The target is a heme-binding protein from Enterococcus casseliflavus, and the sequence shown may be a single domain of it. The structures are predicted, and each effect described below rests on how a structure prediction model scores the interface; nothing here is measured.

Target sequence: MRLVIAIDQYVKRNYPKPVGIKVVHQGLPIIRFLMAGRKESPWLERKERTVLESGHSSLYVYAQKDRDIQFAKWAQDERYAICGGGFPIIEDRKVTGAICVSGLAHLEDHKVITEVLKQMI

The site combines an exposed strand, Phe87 to Glu91, with a helix whose contact residues lie between His110 and Met120. Ser57, Asp92, Arg93 and Ile121 add loop contacts. The surface is therefore mixed: greasy side chains, open strand backbone, and charges at the edge.

The binder is a 67-residue minibinder with two helices and three strands.

Starting design, the first baseline: MLSDDEKFEEIEKVLARLARKGVKFSALIDYDNQRYFFLFDGALYIFSSAASFLEFLQEIEDEADSN

In silico complex, binder last:
Amino acid sequence: MRLVIAIDQYVKRNYPKPVGIKVVHQGLPIIRFLMAGRKESPWLERKERTVLESGHSSLYVYAQKDRDIQFAKWAQDERYAICGGGFPIIEDRKVTGAICVSGLAHLEDHKVITEVLKQMI
Amino acid sequence: MLSDDEKFEEIEKVLARLARKGVKFSALIDYDNQRYFFLFDGALYIFSSAASFLEFLQEIEDEADSN
């Protein structure tokens, strides 16, 4: 809950557009939150899938798509998101969750997550 | 075998060395609940023991030193 509130406040302060936020932990959706004005879209789930199946951020997958045959295939697959805004939670070396943001340019979606996490830890 | 206090001290030393070497990270240590949060290299890492966190930090330092 505190993470989602922090992202909401950060986006309101720094951007003119709303986002969707999703946090998944240990196979369960903890929260799926759309800021006022954000329309439903599949991008949160696409970013979630990309993170959980790769063990990396969706920005990392974007950056590596030309070096990894699997990531290149995912670029052509609507179930995945080869763009920033998905971010892994790794517990004792296993990916157990994801923090996902969607609604801005993809580098800004990623930055929202990293900047808020820096403020919280 | 290091004691818990020795592991905590070594963790702080390794974090300081990583910072001096230019490694970008944020860390939050909750000793009471044995949770070690480490924001690094595009991921949020969470460790459940000082030993596993220290081992991970040492691996990062080894990689940094080999470049």

Its strand 3 runs along the target strand, where Leu44 and Ile46 make backbone hydrogen bonds. Leu28 and Leu39 pack near the target helix, and Glu59 forms a salt bridge with target Arg93.

Q: The first mutant carries two substitutions, Leu28 to Val and Gly42 to Leu. In the baseline, Leu28 packs on target Ile121, while Gly42, in a loop, only grazes Ser57, Phe87 and Pro88. What happens?

A: The predicted effect is strongly negative, and the baseline stays. Val28 still packs on Ile121, and Leu42 gains only light contacts, now reaching Tyr60 and His110 too. Neighboring Ala43 loses its packing on Ile90. Perhaps the bulkier residue at 42 disturbs the loop, but the pair cannot be separated.

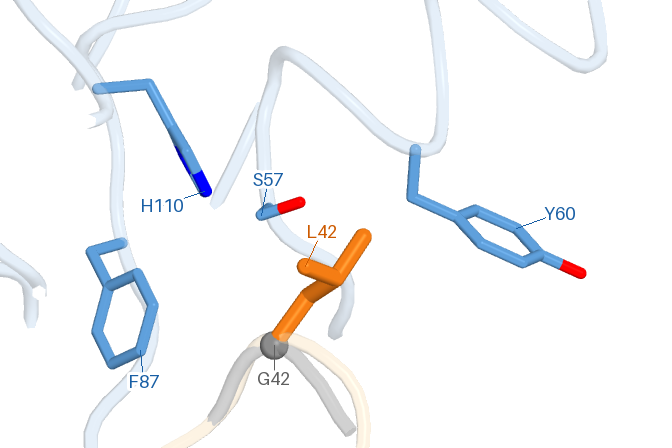
Close-up of Gly42 to Leu, old side chain gray and new one orange, with target Ser57, Tyr60, Phe87 and His110 in blue. The close-ups each come from a single predicted structure, whose polar contacts are dashed; some don't hold up in repeat predictions, and the text doesn't count them.

Q: Next come Ala43 to Thr and Ile46 to Met, both on strand 3. Ala43 packs on target Ile90; Ile46 packs on Glu91 and shares backbone hydrogen bonds with Ile90 and Asp92. How does this mutant fare?

A: Predicted affinity decreases greatly, so the baseline is kept. Neither new residue is placed with confidence, so its contacts can't be read. Thr is more polar than Ala and Met more flexible than Ile, and either might unsettle the strand.

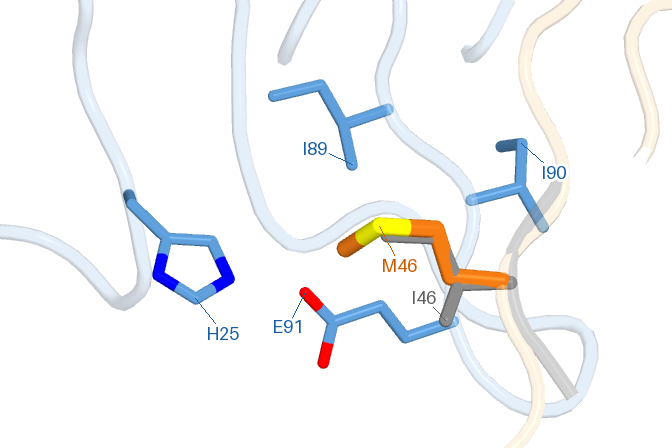
Close-up of Ile46 to Met, with target His25, Ile89, Ile90 and Glu91.

Q: Glu55 sits on helix 2, lightly touching target Arg93. What does the single substitution Glu55 to Arg do?

A: This mutant is predicted to bind more weakly, and the baseline is unchanged. Arg55 stays just as close to Arg93, while binder Phe56 now packs on that residue. The likely problem is charge: an acid near Arg93 gives way to a second positive group.

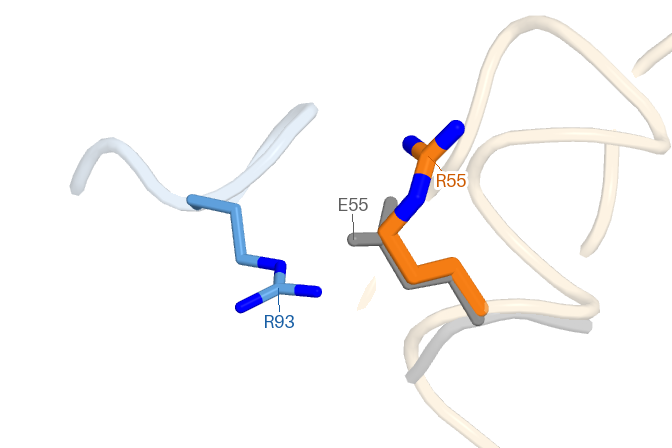
Close-up of Glu55 to Arg, with target Arg93.

Q: Leu39, on strand 2, packs on target Phe87, Leu117 and Lys118. What if it alone changes, Leu39 to Met?

A: Predicted binding is reduced, and the baseline holds. Met39 keeps Leu117 and Lys118 and adds Thr114, but gives up Phe87. A plausible reading is that the lost greasy contact with Phe87 matters more than the one gained.

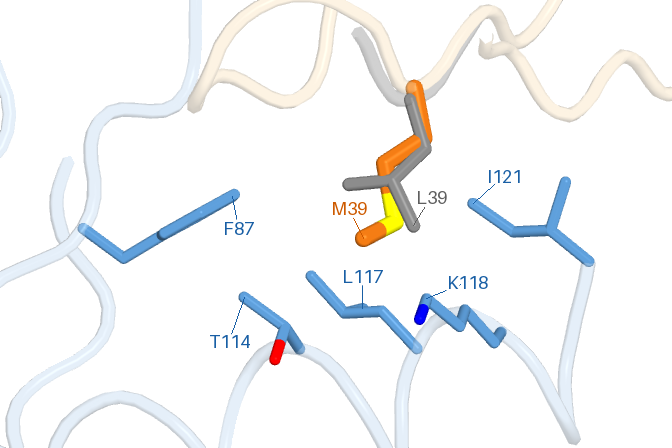
Close-up of Leu39 to Met, with target Phe87, Thr114, Leu117, Lys118 and Ile121.

Q: Another mutant pairs Leu39 to Val with Glu59 to Asp. Leu39 has the contacts just described, and Glu59, on helix 2, holds a salt bridge with target Arg93. What is the result?

A: The predicted effect is negative, and large; the baseline remains. Val39 packs on Leu117 and Ile121 but misses Phe87 and Lys118, while Asp59 retains the salt bridge. Ile46 and Ser48 also lose their hydrogen bonds to Asp92. The smaller Val may fill the site less well, though Asp59 could share the blame.

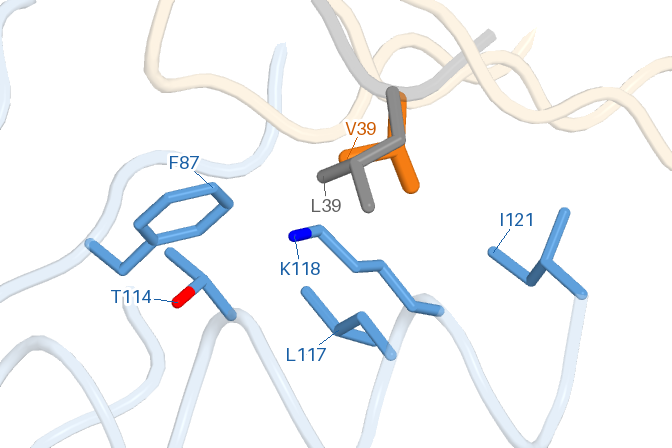
Close-up of Leu39 to Val, with target Phe87, Thr114, Leu117, Lys118 and Ile121.

Q: Consider Leu28 to Gly together with Ala43 to Val. Leu28 packs on target Ile121, and Ala43 on Ile90. Does the exchange pay?

A: No: predicted affinity decreases, and the baseline is retained. Val43 packs on Pro88 as well as Ile90, and binder Phe37 and Leu44 pick up contacts with Ile121 and Leu117. Gly28, however, merely brushes Ile121. Having no side chain to pack there is the likelier cost, though the two substitutions are not tested apart.

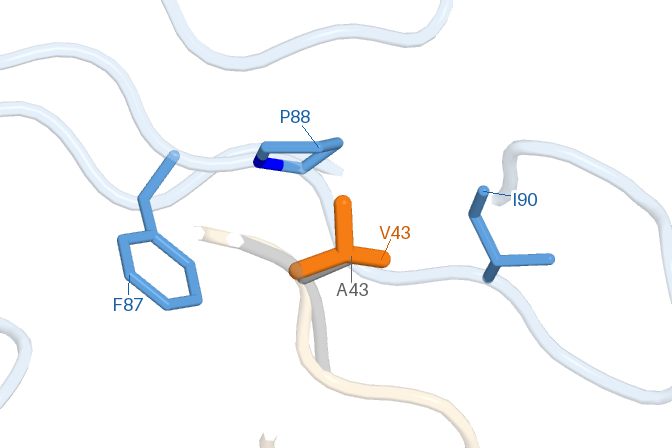
Close-up of Ala43 to Val, with target Phe87, Pro88 and Ile90.

Q: Here Phe37 to Ile joins Glu59 to Asp. Phe37, on strand 2, lightly touches target Ile121; Glu59 pairs with Arg93. How does the mutant compare?

A: It is predicted to bind more weakly, leaving the baseline in place. Yet Ile37 packs on Ile121 and Asp59 keeps its salt bridge, so the contacts do not explain the loss.

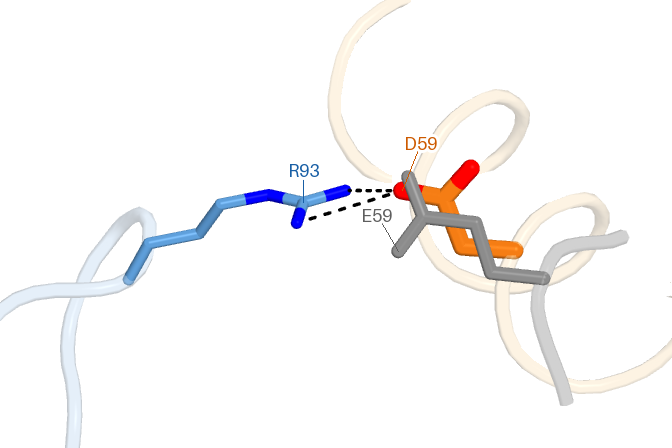
Close-up of Glu59 to Asp, with target Arg93.

Q: Two strand 3 substitutions follow, Leu44 to Phe and Phe47 to Ala. Leu44 makes backbone hydrogen bonds with target Pro88 and Ile90, while Phe47 skims Asp92 and Arg93. What is predicted?

A: Predicted binding is greatly reduced, and the baseline stands. Phe44 keeps the backbone bonds and packs on Phe87, Leu117 and Ile121. Ala47 touches only Asp92, lightly, and Ser48 loses its backbone hydrogen bond there. Removing the aromatic ring at 47 may hurt, or the larger ring at 44 may fit poorly; the pair leaves this open.

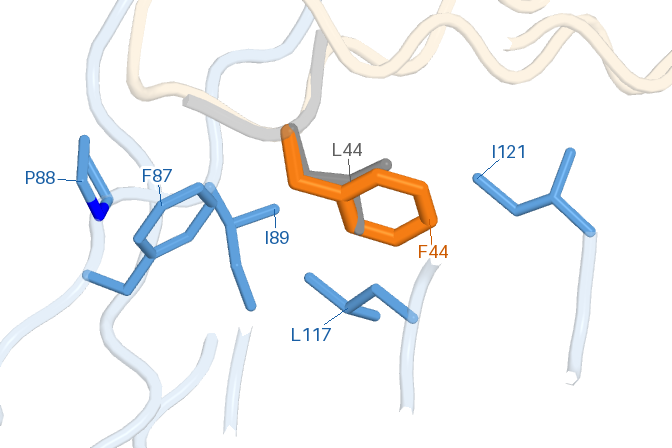
Close-up of Leu44 to Phe, with target Phe87, Pro88, Ile89, Leu117 and Ile121.

Q: What follows from Phe47 to Ile plus Glu59 to Arg? Phe47 skims target Asp92 and Arg93, and Glu59 forms the salt bridge with Arg93.

A: The predicted effect is negative, and the baseline does not move. Ile47 has no steady contact, Arg59 sits near Arg93, and the hydrogen bonds of Ile46 and Ser48 to Asp92 disappear. Two like charges replacing an attractive pair is a probable cause, but Ile47 may contribute.

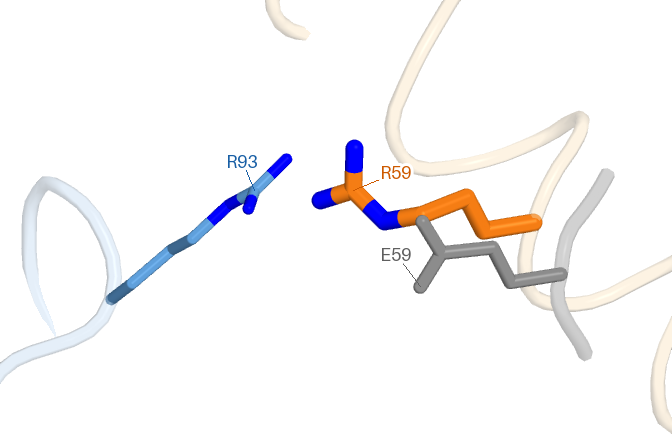
Close-up of Glu59 to Arg, with target Arg93.

Q: Gly42 returns, this time alone, as Gly42 to Asp. The glycine only grazes target Ser57, Phe87 and Pro88. What does Asp do there?

A: Predicted affinity increases, and this mutant becomes the new baseline. Asp42 hydrogen-bonds to His110 and packs against it, although Ala43 loses its packing on Ile90. An acidic, polar side chain probably suits the histidine better than glycine, which has nothing to offer it.

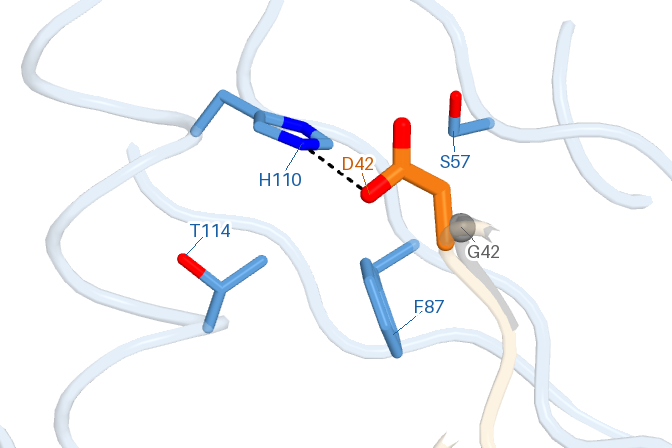
Close-up of Gly42 to Asp, with target Ser57, Phe87, His110 and Thr114.

Q: With Asp42 in place, Leu44 to Ile and Ile46 to Trp are made together. Both old residues share backbone hydrogen bonds with the target strand, and Ile46 also packs on Glu91. What changes?

A: The mutant is predicted to bind far more weakly, so the baseline stays. Ile44 packs on Phe87, Ile89 and Ile121; Trp46 packs on His25, Ile89 and Glu91. But Trp46 loses its backbone bond with Asp92, and Phe47 and Ser48 lose their Asp92 contacts. The bulk of Trp may push this end of the strand away.

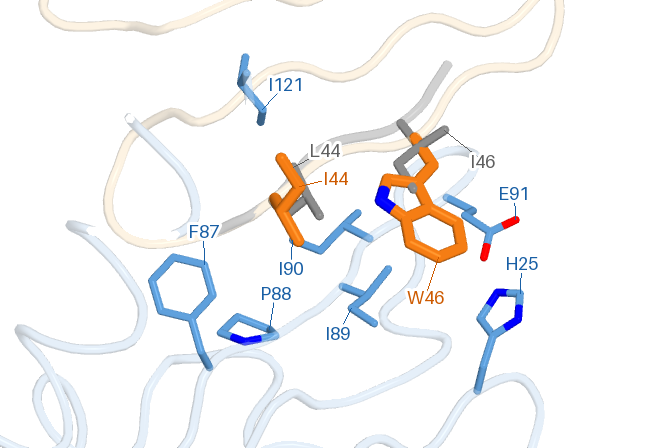
Close-up of Leu44 to Ile and Ile46 to Trp, with target His25, Phe87, Pro88, Ile89, Ile90, Glu91 and Ile121.

Q: Now Asp42 to Glu is combined with Leu44 to Tyr. Asp42 hydrogen-bonds to and packs on target His110, and Leu44 bonds through its backbone to Pro88 and Ile90. What is the outcome?

A: Predicted affinity decreases sharply; the baseline is kept. Tyr44 retains the backbone bonds and packs on Phe87, Ile89, Leu117 and Ile121. Glu42 has the same charge as Asp but is longer, and it only grazes His110, without the hydrogen bond. That loss may matter, though Tyr44 may too.

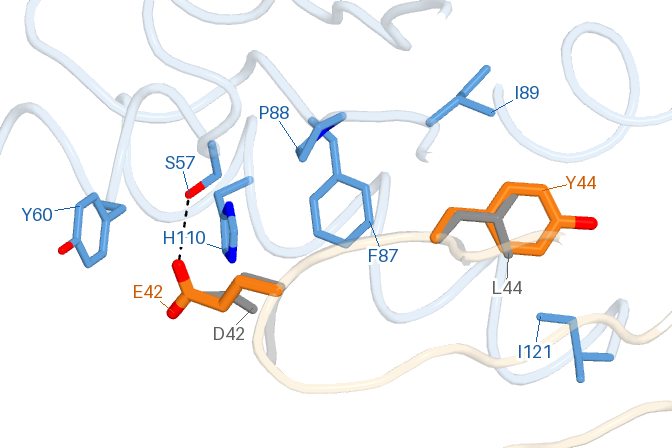
Close-up of Leu44 to Tyr and Asp42 to Glu, with target Ser57, Tyr60, Phe87, Pro88, Ile89, His110 and Ile121.

Q: Tyr45, on strand 3, packs on target Ile90. What does Tyr45 to Thr, on its own, do?

A: The predicted effect is strongly negative, and the baseline is unaltered. Thr45 still packs on Ile90, so the contact survives in some form. The smaller side chain, lacking an aromatic ring, probably covers less of the isoleucine.

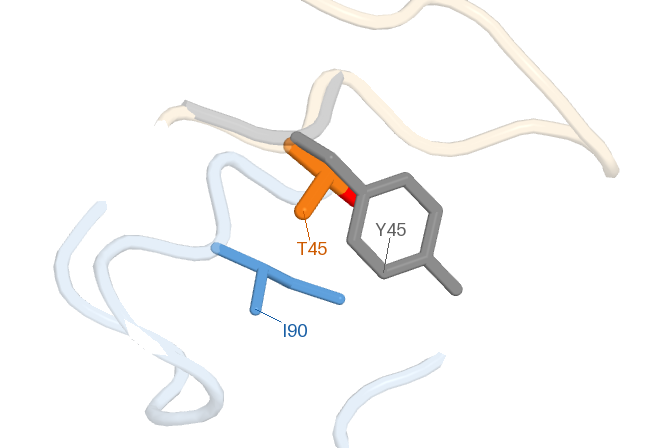
Close-up of Tyr45 to Thr, with target Ile90.

Q: In the current baseline Phe47 packs on target Asp92. Can a charge do better, through Phe47 to Arg alone?

A: Predicted binding is much reduced, and the baseline persists. Arg47 does form a salt bridge with Asp92, and Ile46 gains packing on Ile89. However, Ile46 and Ser48 lose their hydrogen bonds to Asp92. The new charge pair seems not to repay those losses.

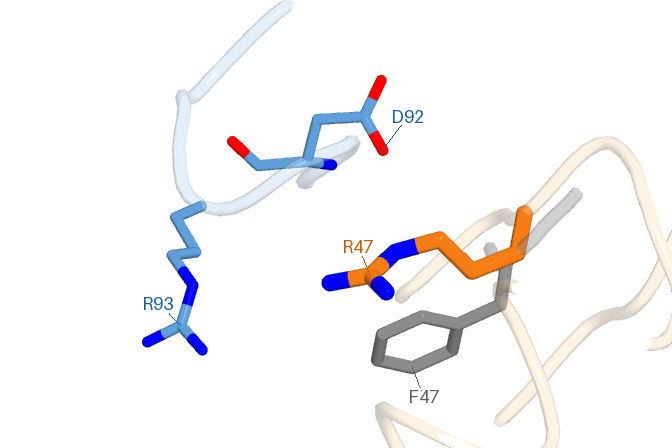
Close-up of Phe47 to Arg, with target Asp92 and Arg93.

Q: This mutant joins Leu39 to Ile with Phe56 to Gln. Leu39 packs on target Phe87, Leu117 and Lys118; Phe56, on helix 2, brushes Arg93. What is the effect?

A: Predicted affinity falls by a large margin, and the baseline remains. Ile39 packs on Leu117 and Ile121, not Phe87 or Lys118, while Gln56 still brushes Arg93. Ala43 and Ile46 gain packing, but Ile46, Phe47 and Ser48 lose contacts with Asp92. The differently branched side chain at 39 may fit less well, though Gln56 could also contribute.

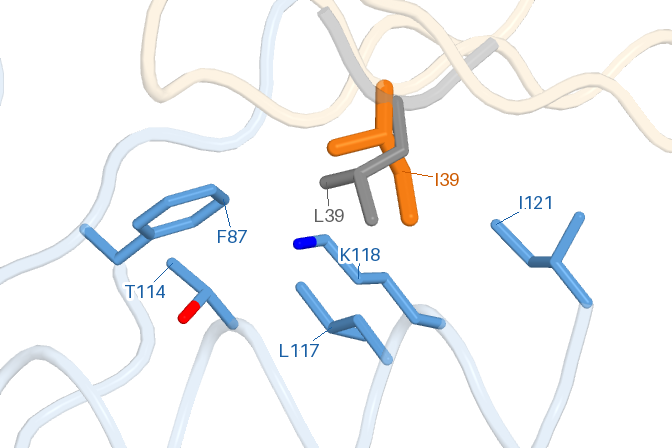
Close-up of Leu39 to Ile, with target Phe87, Thr114, Leu117, Lys118 and Ile121.

Q: Lys24 to Glu and Ser26 to Asn come as a pair. Lys24, in a loop, has no steady contact with the target; Ser26, on strand 1, packs on Ile121. What does the mutant gain or lose?

A: It is predicted to bind more tightly and becomes the new baseline. Glu24 still has no steady contact. Asn26 packs on Lys118 and Ile121, and its side chain hydrogen-bonds to the backbone of Ile121. The larger polar side chain is a likely contributor, but Glu24 is not ruled out.

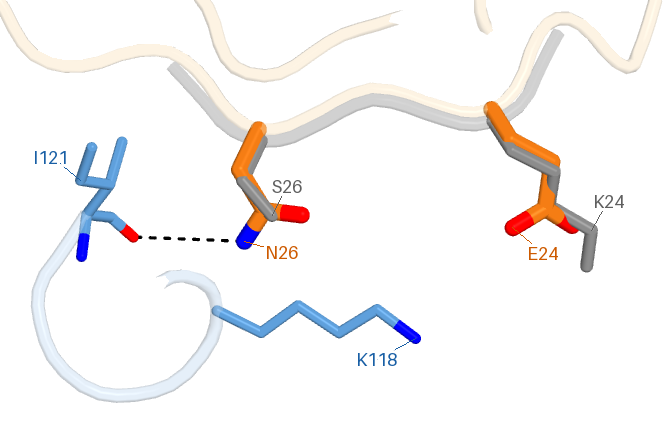
Close-up of Ser26 to Asn and Lys24 to Glu, with target Lys118 and Ile121.

Q: Finally, Phe8 to Asn is paired with Ser52 to Gly. Phe8, on helix 1, has no steady target contact, and Ser52, on helix 2, lightly touches Asp92 and Arg93. How does it turn out?

A: The predicted effect is positive, and the mutant is carried forward. Asn8 remains without steady contact, and Gly52 only grazes Arg93. Asn26 gains a hydrogen bond to the backbone of Lys118, but nothing shows how either substitution would cause this, so the reason stays open.

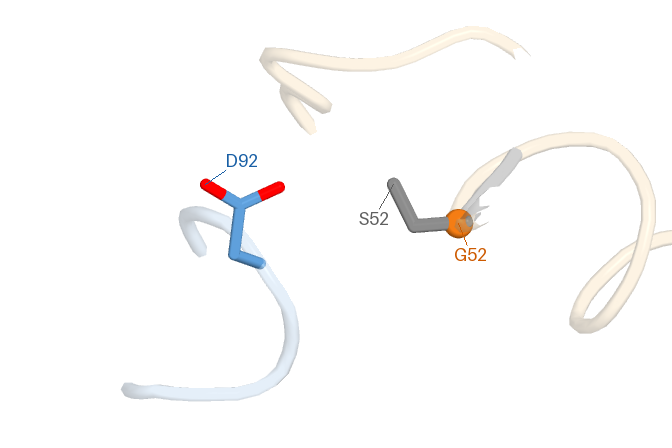
Close-up of Ser52 to Gly, with target Asp92.

This last mutant is the best design overall, with a large predicted improvement over the start. It carries Phe8 to Asn, Lys24 to Glu, Ser26 to Asn, Gly42 to Asp and Ser52 to Gly.

Final design: MLSDDEKNEEIEKVLARLARKGVEFNALIDYDNQRYFFLFDDALYIFSSAAGFLEFLQEIEDEADSN

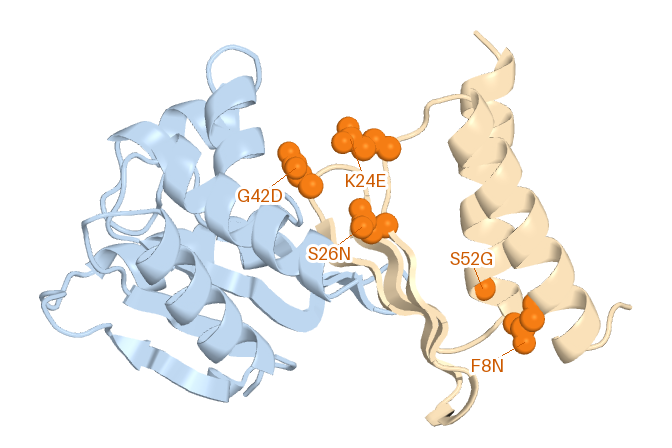
The whole final complex, target pale blue and binder pale orange, with side chains that differ from the start as orange spheres.

What does this target want from a binder? The predictions favor a strand laid along Pro88 to Asp92, with Leu at 44 and Ile at 46. Larger or reshaped side chains there come with large predicted losses, even when they add contacts, though always in pairs. Position 45 favors a broad aromatic, Tyr over Thr. Position 47 favors Phe: Arg alone is clearly unfavorable, while Ala and Ile appear only in losing pairs.

Near the target helix, position 39 favors Leu, which reaches Phe87 when Met, Val and Ile do not; only Met is tested alone. Leu28 is best left greasy and full-sized, on evidence from pairs. Position 42 favors a short acid facing His110, and Asn at 26 probably helps by bonding to the backbone near Ile121.

Around Arg93, the predictions favor acids at 55 and 59 and disfavor added positive charge, although Asp at 59 appears only in losing pairs despite keeping its salt bridge. The broader lesson is to avoid trading the hydrogen bonds at Asp92 for extra packing or a new charge pair: a longer list of contacts does not by itself mean tighter predicted binding.